Designing a minibinder for a bacterial protein tyrosine phosphatase

The surface this binder covers is made mostly of loops that display tyrosines and histidines, bordered by positively charged side chains. The target is a bacterial protein tyrosine phosphatase, and the binder is a helical protein of 83 residues. All structures and outcomes here are computed, with binding predicted from a model's assessment of the interface and never measured.

Target: MTKVLFVCMGNICRSPMAEGMFRKAIRDAGLDRHVEADSAGTHAYHVGSPPDPRAQQAISRRGADISQLRGRKVADEDFEHFDYILAMDGDNYSKLIQRAPAHHHGKIRRLLSFSRKYPNLDVVDPYYGGARGFEENLDMIEDAVQGLIRDISGDNQVKMRSGR

Starting design: MELYEALGYTKEQFEKIYELIKKSENKEENLKIFDEIFKKFKELGDKIDPEMLEELRDLLKEFVKYSDFSEEQKEELLKLLDQ

Backbone model:
Amino acid sequence: MTKVLFVCMGNICRSPMAEGMFRKAIRDAGLDRHVEADSAGTHAYHVGSPPDPRAQQAISRRGADISQLRGRKVADEDFEHFDYILAMDGDNYSKLIQRAPAHHHGKIRRLLSFSRKYPNLDVVDPYYGGARGFEENLDMIEDAVQGLIRDISGDNQVKMRSGR
Amino acid sequence: MELYEALGYTKEQFEKIYELIKKSENKEENLKIFDEIFKKFKELGDKIDPEMLEELRDLLKEFVKYSDFSEEQKEELLKLLDQ
């Protein structure tokens, strides 16, 4: 079982959308029995809140439903539990590195580092960017999720053969 | 205890304040809110969980980021907040 955590600041816009797109992609690829997904925030500003209505609307147009997700803050247990901990932007990344034990730093990466089309960008905070900002973020997330699936598929093959 | 409770707000009031910070359109009201939260930051100090204090510091930094302050003023405020 490969475990993936998507992380942004508040866990109501970017990281729920990343989780939703990823869950759809792993289901479409027939990998849903081998992969677990979750999302969390670096800050507790929106704990318990559903995803932003704009995020829900945008991702529903792509065939995913995140309405049941609720905001939560990253917990210390997450660094042990997850194999991939994927930051939406540089600030998210820095907060995760600051909190995580050094031996877990290798799990922490930028989501768009898996993107072929957008490897040097961040998934920026869409809060004030109107509907286009959410759609642009979903385009970047969608491309990165495909790269992530390729990484997981190759990594799972290596891990199963190594017996670790 | 939640951050909004430590600041003396309801969750609804805090969500409104968070939106106001991000909009950066009502300069007088935003400065008043900043002053209120900054005073709480100074008063609370070591009295609350260090993780919550760091979240409060980051909230004030978001305020500065989306404010009408000059770039010079923003630099000064960010340095003050890192103390």
């Amino acid at each position: 079982m490969t475990k993936v955590l998507f992380v942004c600041m508040g866990n109501i816009c970017r990281s729920p959308m990343a989780e939703g797109m990823f869950r759809k992609a792993i289901r479409d690829a027939g990998l849903d029995r081998h992969v677990e997904a979750d999302s969390a925030g670096t800050h507790a500003y929106h704990v318990g809140s559903p995803p932003d209505p704009r995020a829900q609307q945008a991702i529903s147009r792509r065939g995913a439903d995140i309405s049941q997700l609720r905001g939560r803050k990253v917990a210390d247990e997450d660094f042990e539990h997850f194999d991939y901990i994927l930051a939406m932007d540089g600030d998210n990344y820095s907060k995760l590195i600051q909190r995580a034990p050094a031996h877990h730093h290798g799990k922490i990466r930028r989501l768009l580092s898996f993107s072929r089309k957008y490897p040097n960008l961040d998934v920026v905070d869409p809060y004030y960017g109107g509907a286009r900002g959410f759609e642009e973020n979903l385009d970047m997330i969608e491309d990165a999720v495909q790269g992530l699936i390729r990484d997981i598929s190759g990594d799972n093959q290596v891990k199963m053969r190594s017996g670790r | 205890m939640e951050l909004y409770e430590a600041l003396g707000y309801t969750k609804e009031q805090f969500e409104k304040i968070y939106e106001l910070i991000k909009k950066s359109e009502n300069k007088e009201e935003n400065l008043k809110i900043f002053d209120e939260i900054f005073k709480k930051f100074k008063e609370l100090g070591d009295k609350i969980d260090p993780e919550m204090l760091e979240e409060l510091r980051d909230l004030l930094k978001e305020f500065v980021k989306y404010s009408d302050f000059s770039e010079e003023q923003k630099e000064e405020l960010l340095k003050l907040l890192d103390q």

The binder's second and fourth helices make most of the contacts. They flank the target loop running from H43 to V47 and reach across to the target's Y127 and Y128. Each new design is made from, and compared with, the best so far, which we call the working design.

With E51Q and E62K, predicted binding is weaker. The binder's E51 forms salt bridges with the target's K73 and R99, while its E62 rests against target M9. A neutral glutamine cannot keep those charge pairs, but the variant has no reliable pose, and either mutation could be responsible.

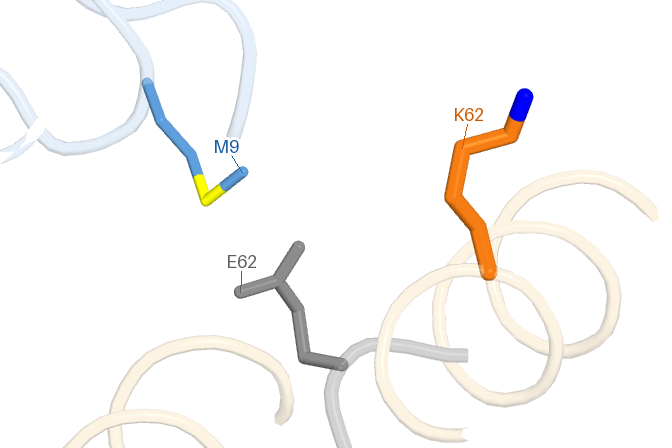
E62K near target M9, overlaid on the earlier pose, with the old side chain in gray, the new one in orange and target residues in blue. These views use one predicted model apiece and draw its polar contacts as dashes; the text follows the consensus of the predictions, so the two can differ.

E19G with D58G is expected to be a weaker binder. E19 lies against the target's Y127, and D58 hydrogen bonds to target H43 and pairs with K95. The model cannot place this variant with confidence, plausibly because glycine removes both side chains and tends to loosen helices.

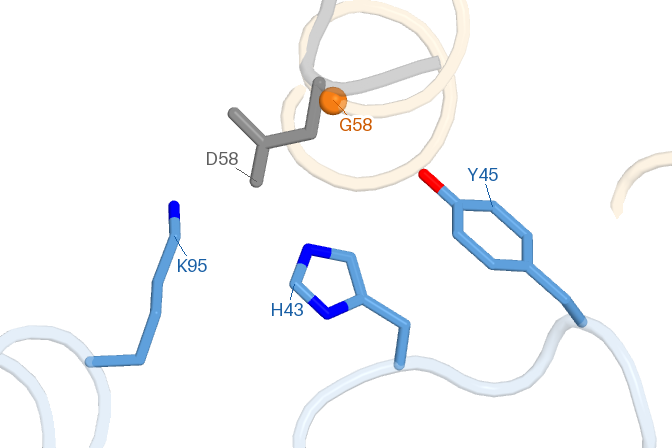
D58G overlaid on the earlier pose, with target H43, Y45 and K95.

The combination Y18F, E51I and E55L is inferior by the score. Y18 sits against the target's Y45 and H46. E55 nestles along target H43, A44 and Y45, hydrogen bonds to the A44 backbone and shares K73 with E51. Two hydrophobic replacements would leave that lysine without either partner, which may be why no clear pose emerges.

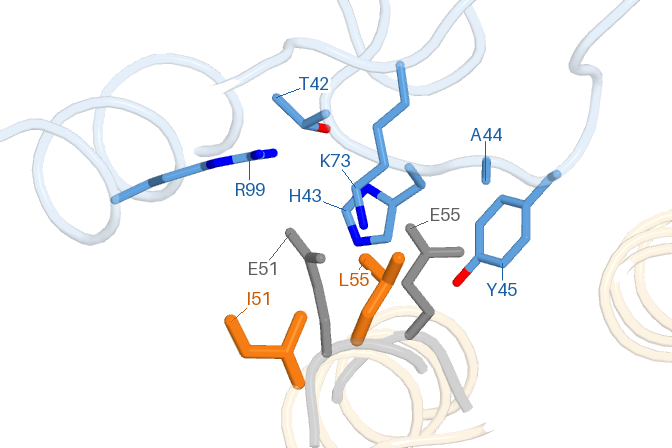
E55L and E51I overlaid on the earlier pose, with target T42 to Y45, K73 and R99.

K11I, Y18D, E55V and D58S together weaken predicted binding. They remove K11's hydrogen bond to the backbone of target V47, the ring at position 18, and the acids facing target K73 and K95 from positions 55 and 58. The placement is uncertain, and the losses cannot be separated.

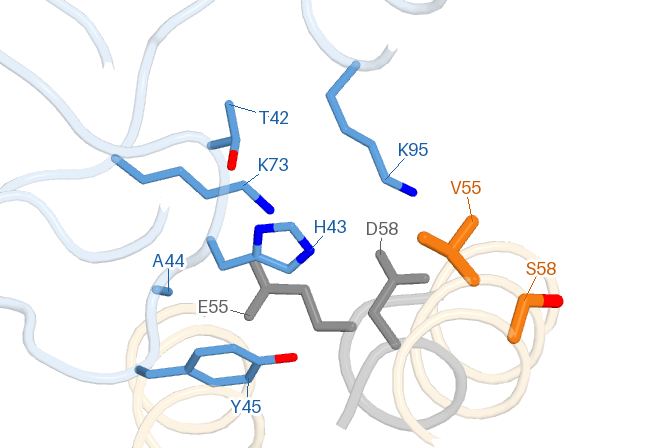
E55V and D58S overlaid on the earlier pose, with target T42 to Y45, K73 and K95.

Pairing Y18F with K22R gives stronger predicted binding, and this becomes the working design. F18 keeps the contacts with target Y45 and H46 and adds Y127. R22 still lies against target Y127 and Y128, but trades the lysine's salt bridge to D125 and backbone hydrogen bond to Y128 for contact with the like-charged R54. The binder's E54 also loses its bridge to target K95. Better packing may outweigh these costs, though neither mutation can claim the gain alone.

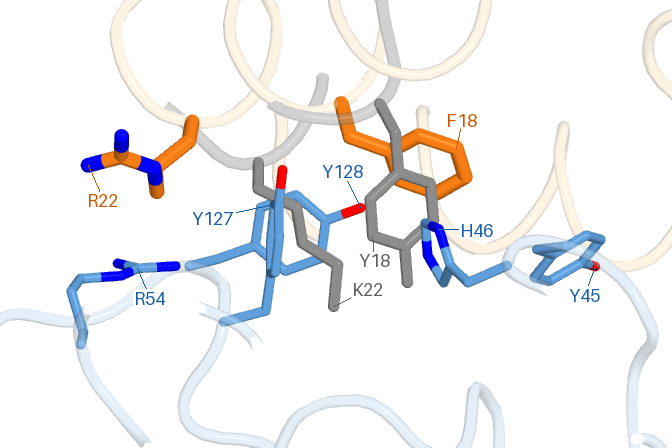
K22R and Y18F with target Y45, H46, R54, Y127 and Y128, the old binder overlaid on the new pose.

E62L on its own is superior by the score and is carried forward. The glutamate touches target M9 but sits close to the negative D125, whereas the leucine settles against Y128. Replacing a repelled charge with a hydrophobic side chain probably suits this spot, even though the binder's K11 loses a hydrogen bond to target S49.

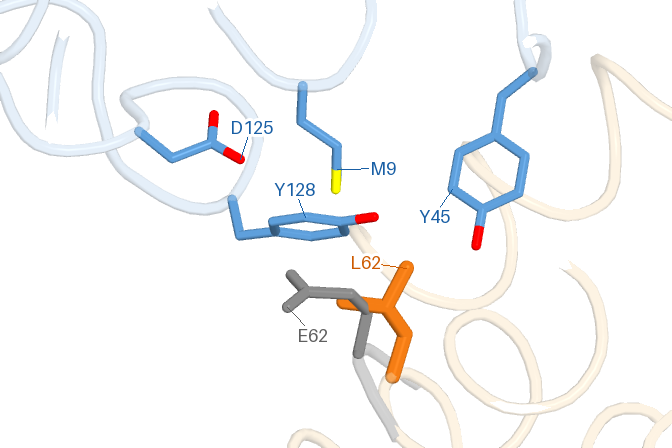
E62L among target M9, Y45, D125 and Y128.

Adding E2L and I33V makes predicted binding stronger, so both are kept. Neither original residue has a lasting contact with the target. L2 now just grazes target A44, V33 makes no steady contact, and K11 regains its bond to S49. These small shifts do not clearly explain the gain.

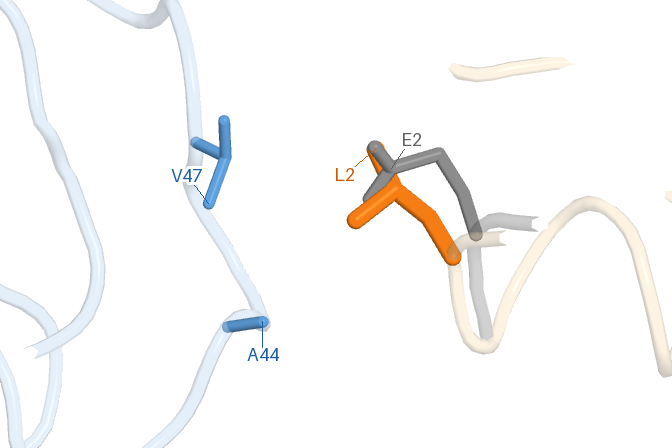
E2L near target A44 and V47.

A design with Y9I, I37L, F38Y and S67A is expected to be a stronger binder and takes over as the working design. None of these positions consistently touches the target, before or after. The binder's E15 stops packing against target H46 but keeps its hydrogen bond. Any benefit may come through the binder's own fold, since the contacts do not account for it.

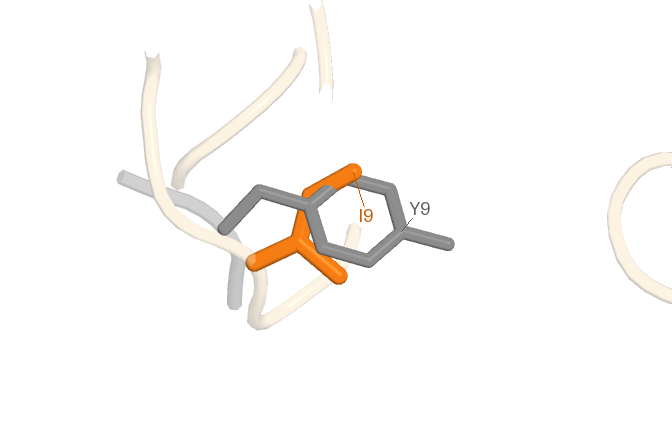
Y9I, with no target residue close enough to draw.

With F14Y, E15D, F18P and I21M, predicted binding is far weaker. In the working design, F14 and F18 lie against target Y45, E15 bonds to H46, and I21 meets Y128. The variant finds no dependable pose. Proline is a natural suspect because it removes a ring and disrupts a helix, but it arrives with three other mutations.

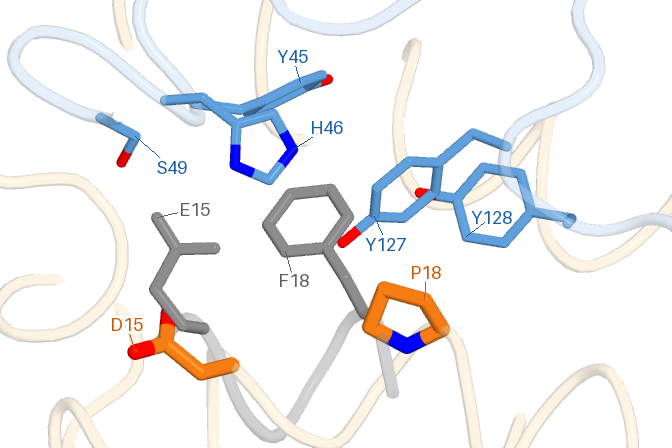
F18P and E15D with target Y45, H46, S49, Y127 and Y128.

E19Q, R22N, E51Q and Y66W yield a design that is far inferior by the score. Q19 only brushes target Y127, as E19 does, and W66 keeps the contact with Y128. The shorter N22 also touches Y128 but loses R54 and Y127, while Q51 trades salt bridges to target K73 and R99 for a hydrogen bond to K73. Positions 22 and 51 therefore look like the main costs.

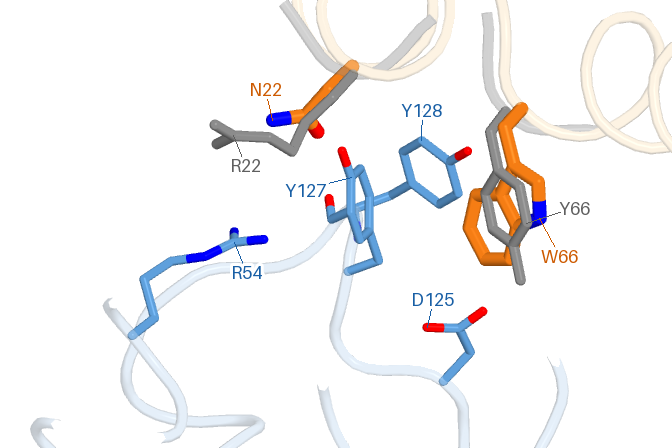
R22N and Y66W with target R54, D125, Y127 and Y128.

Predicted binding is much weaker with E15Q, E19Q and E51S. These remove three acids: one bonded to target H46, one skimming Y127, and one bridging K73 and R99. Serine has neither the reach nor the charge for that last job, although without a trustworthy pose this is only a possible cause.

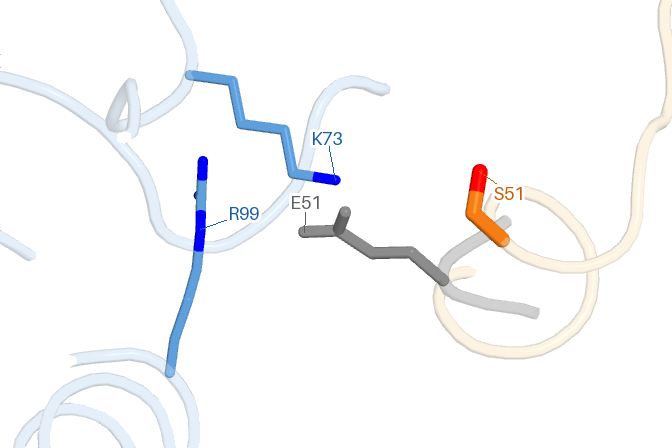
E51S with target K73 and R99.

K23D, M52V and D82N produce stronger predicted binding and join the working design. K23 contacts target Y128 in the starting design, but by now none of the three positions has a steady contact, with either the old or the new residue. The binder's R22 stops packing on target R54 while remaining near it. The contacts offer no clear explanation.

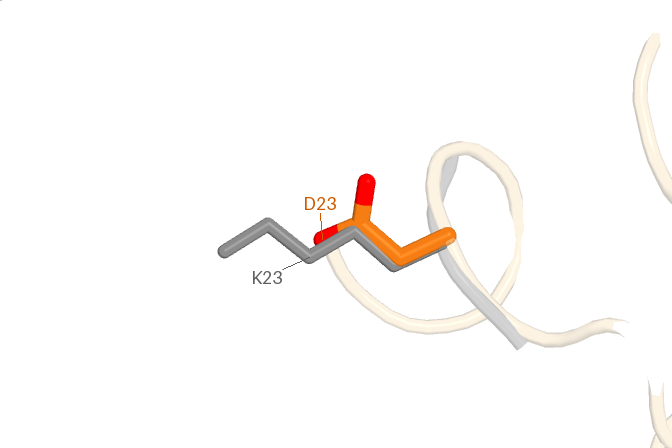
K23D, with no target residue near enough to show.

The design carrying E54D, E55D and Y66V is expected to be a far weaker binder. E54 pairs with target K95 again in the working design, but D54 does not. D55 keeps its hydrogen bonds and the bridge to target K73 yet no longer packs against A44 and Y45, while V66 still meets Y128. New contacts from binder L2, L62 and K65 to target V47, Y128 and D91, respectively, do not compensate. Side-chain length seems to matter as well as charge.

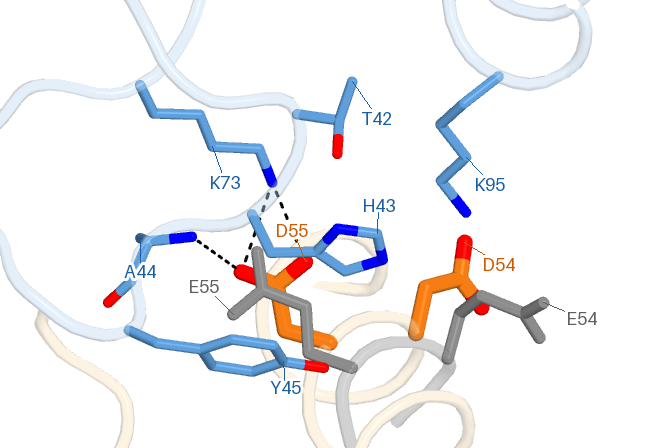
E55D and E54D with target T42 to Y45, K73 and K95.

E19F, E51I, E55Q and D58M leave predicted binding far weaker. E19 has only a glancing contact with target Y127, but the other three acids hold K73, R99 and K95. Neutralizing them would undo most of the charge pairing on that side, and the model settles on no convincing pose.

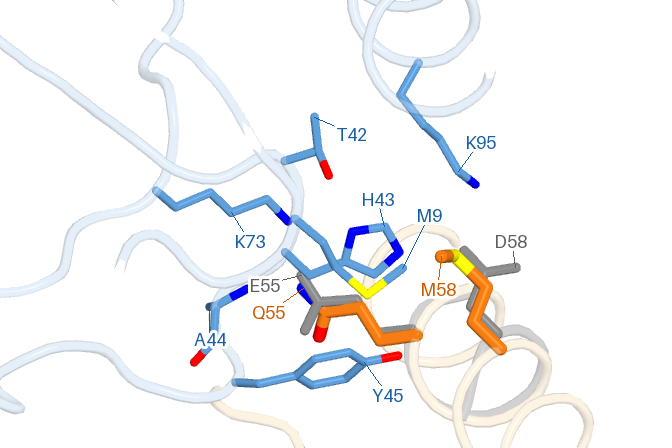
E55Q and D58M overlaid on the earlier pose, with target M9, T42 to Y45, K73 and K95.

E55Y plus L59Q is far inferior by the score. Both original residues pack against target Y45 and hydrogen bond to it through their backbones. A bulky tyrosine may not fit where the glutamate lies, and glutamine gives the target's ring a more polar neighbor. The pose is too uncertain to confirm either idea.

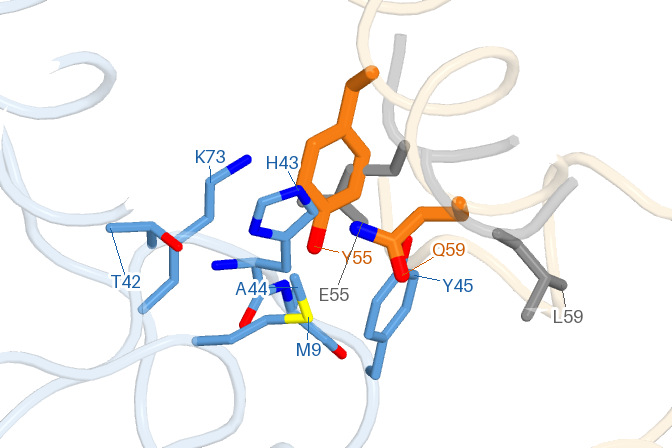
E55Y and L59Q overlaid on the earlier pose, with target M9, T42 to Y45 and K73.

With L53I and Y66H, predicted binding is about the same, and the working design stays. Position 53 has no persistent target contact either way. H66 lies against target Y128 as the tyrosine does, suggesting that a smaller ring can serve here.

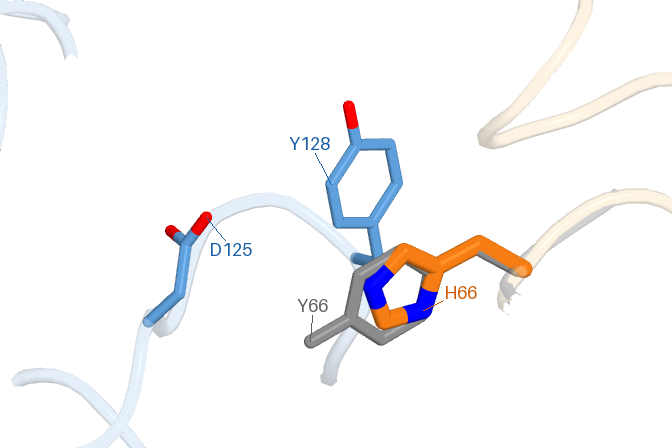
Y66H with target D125 and Y128.

R22V with E55D is expected to be a much weaker binder. V22 still touches target Y127 and Y128 and removes the like charge near R54, and the binder's L2 gains contact with target V47. D55 again keeps its polar bonds but loses packing on A44 and Y45. That repeated loss points toward the shortened acid, though valine may contribute.

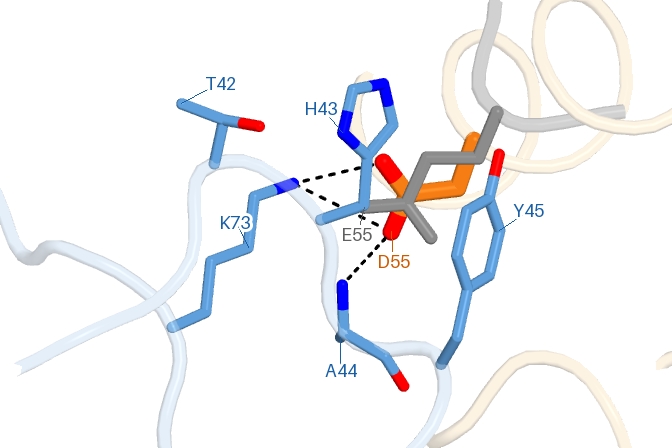
E55D with target T42 to Y45 and K73.

The best design overall is the one completed by K23D, M52V and D82N. It also carries Y18F, K22R, E62L, E2L, I33V, Y9I, I37L, F38Y and S67A. Its predicted binding is far stronger than the starting design's, and its interface is modelled with confidence.

Final design: MLLYEALGITKEQFEKIFELIRDSENKEENLKVFDELYKKFKELGDKIDPEVLEELRDLLKLFVKYADFSEEQKEELLKLLNQ

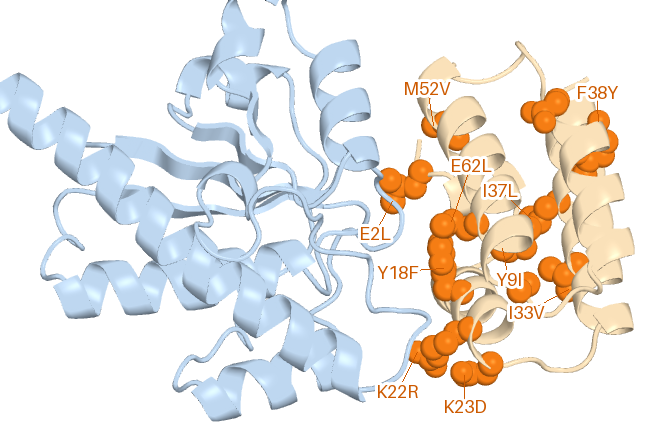
The final complex, with the target in pale blue, the binder in pale orange and side chains that differ from the start as orange spheres.

For this target, the predictions favor a row of acids on the binder's fourth helix: E51 for target K73 and R99, E54 and D58 for K95, and a full-length glutamate at 55 to lie along H43 to Y45 while reaching K73. They favor hydrophobic side chains at binder positions 3, 14, 18 and 59 around target Y45, with K11 and E15 bonding to the same loop. Target Y127 and Y128 are covered by F18, I21, a long R22 and a ring at 66, where tyrosine and histidine appear comparable. The only gain traced to a single mutation is leucine replacing glutamate at 62, which lies against target M9 in the final model.

The predictions argue against neutralizing or shortening the fourth helix's acids at 51, 54, 55 and 58, shrinking residue 22, and placing glycine or proline in the contacting helices. Each of these warnings rests on designs with several mutations, so the pattern is firmer than the case against any one substitution.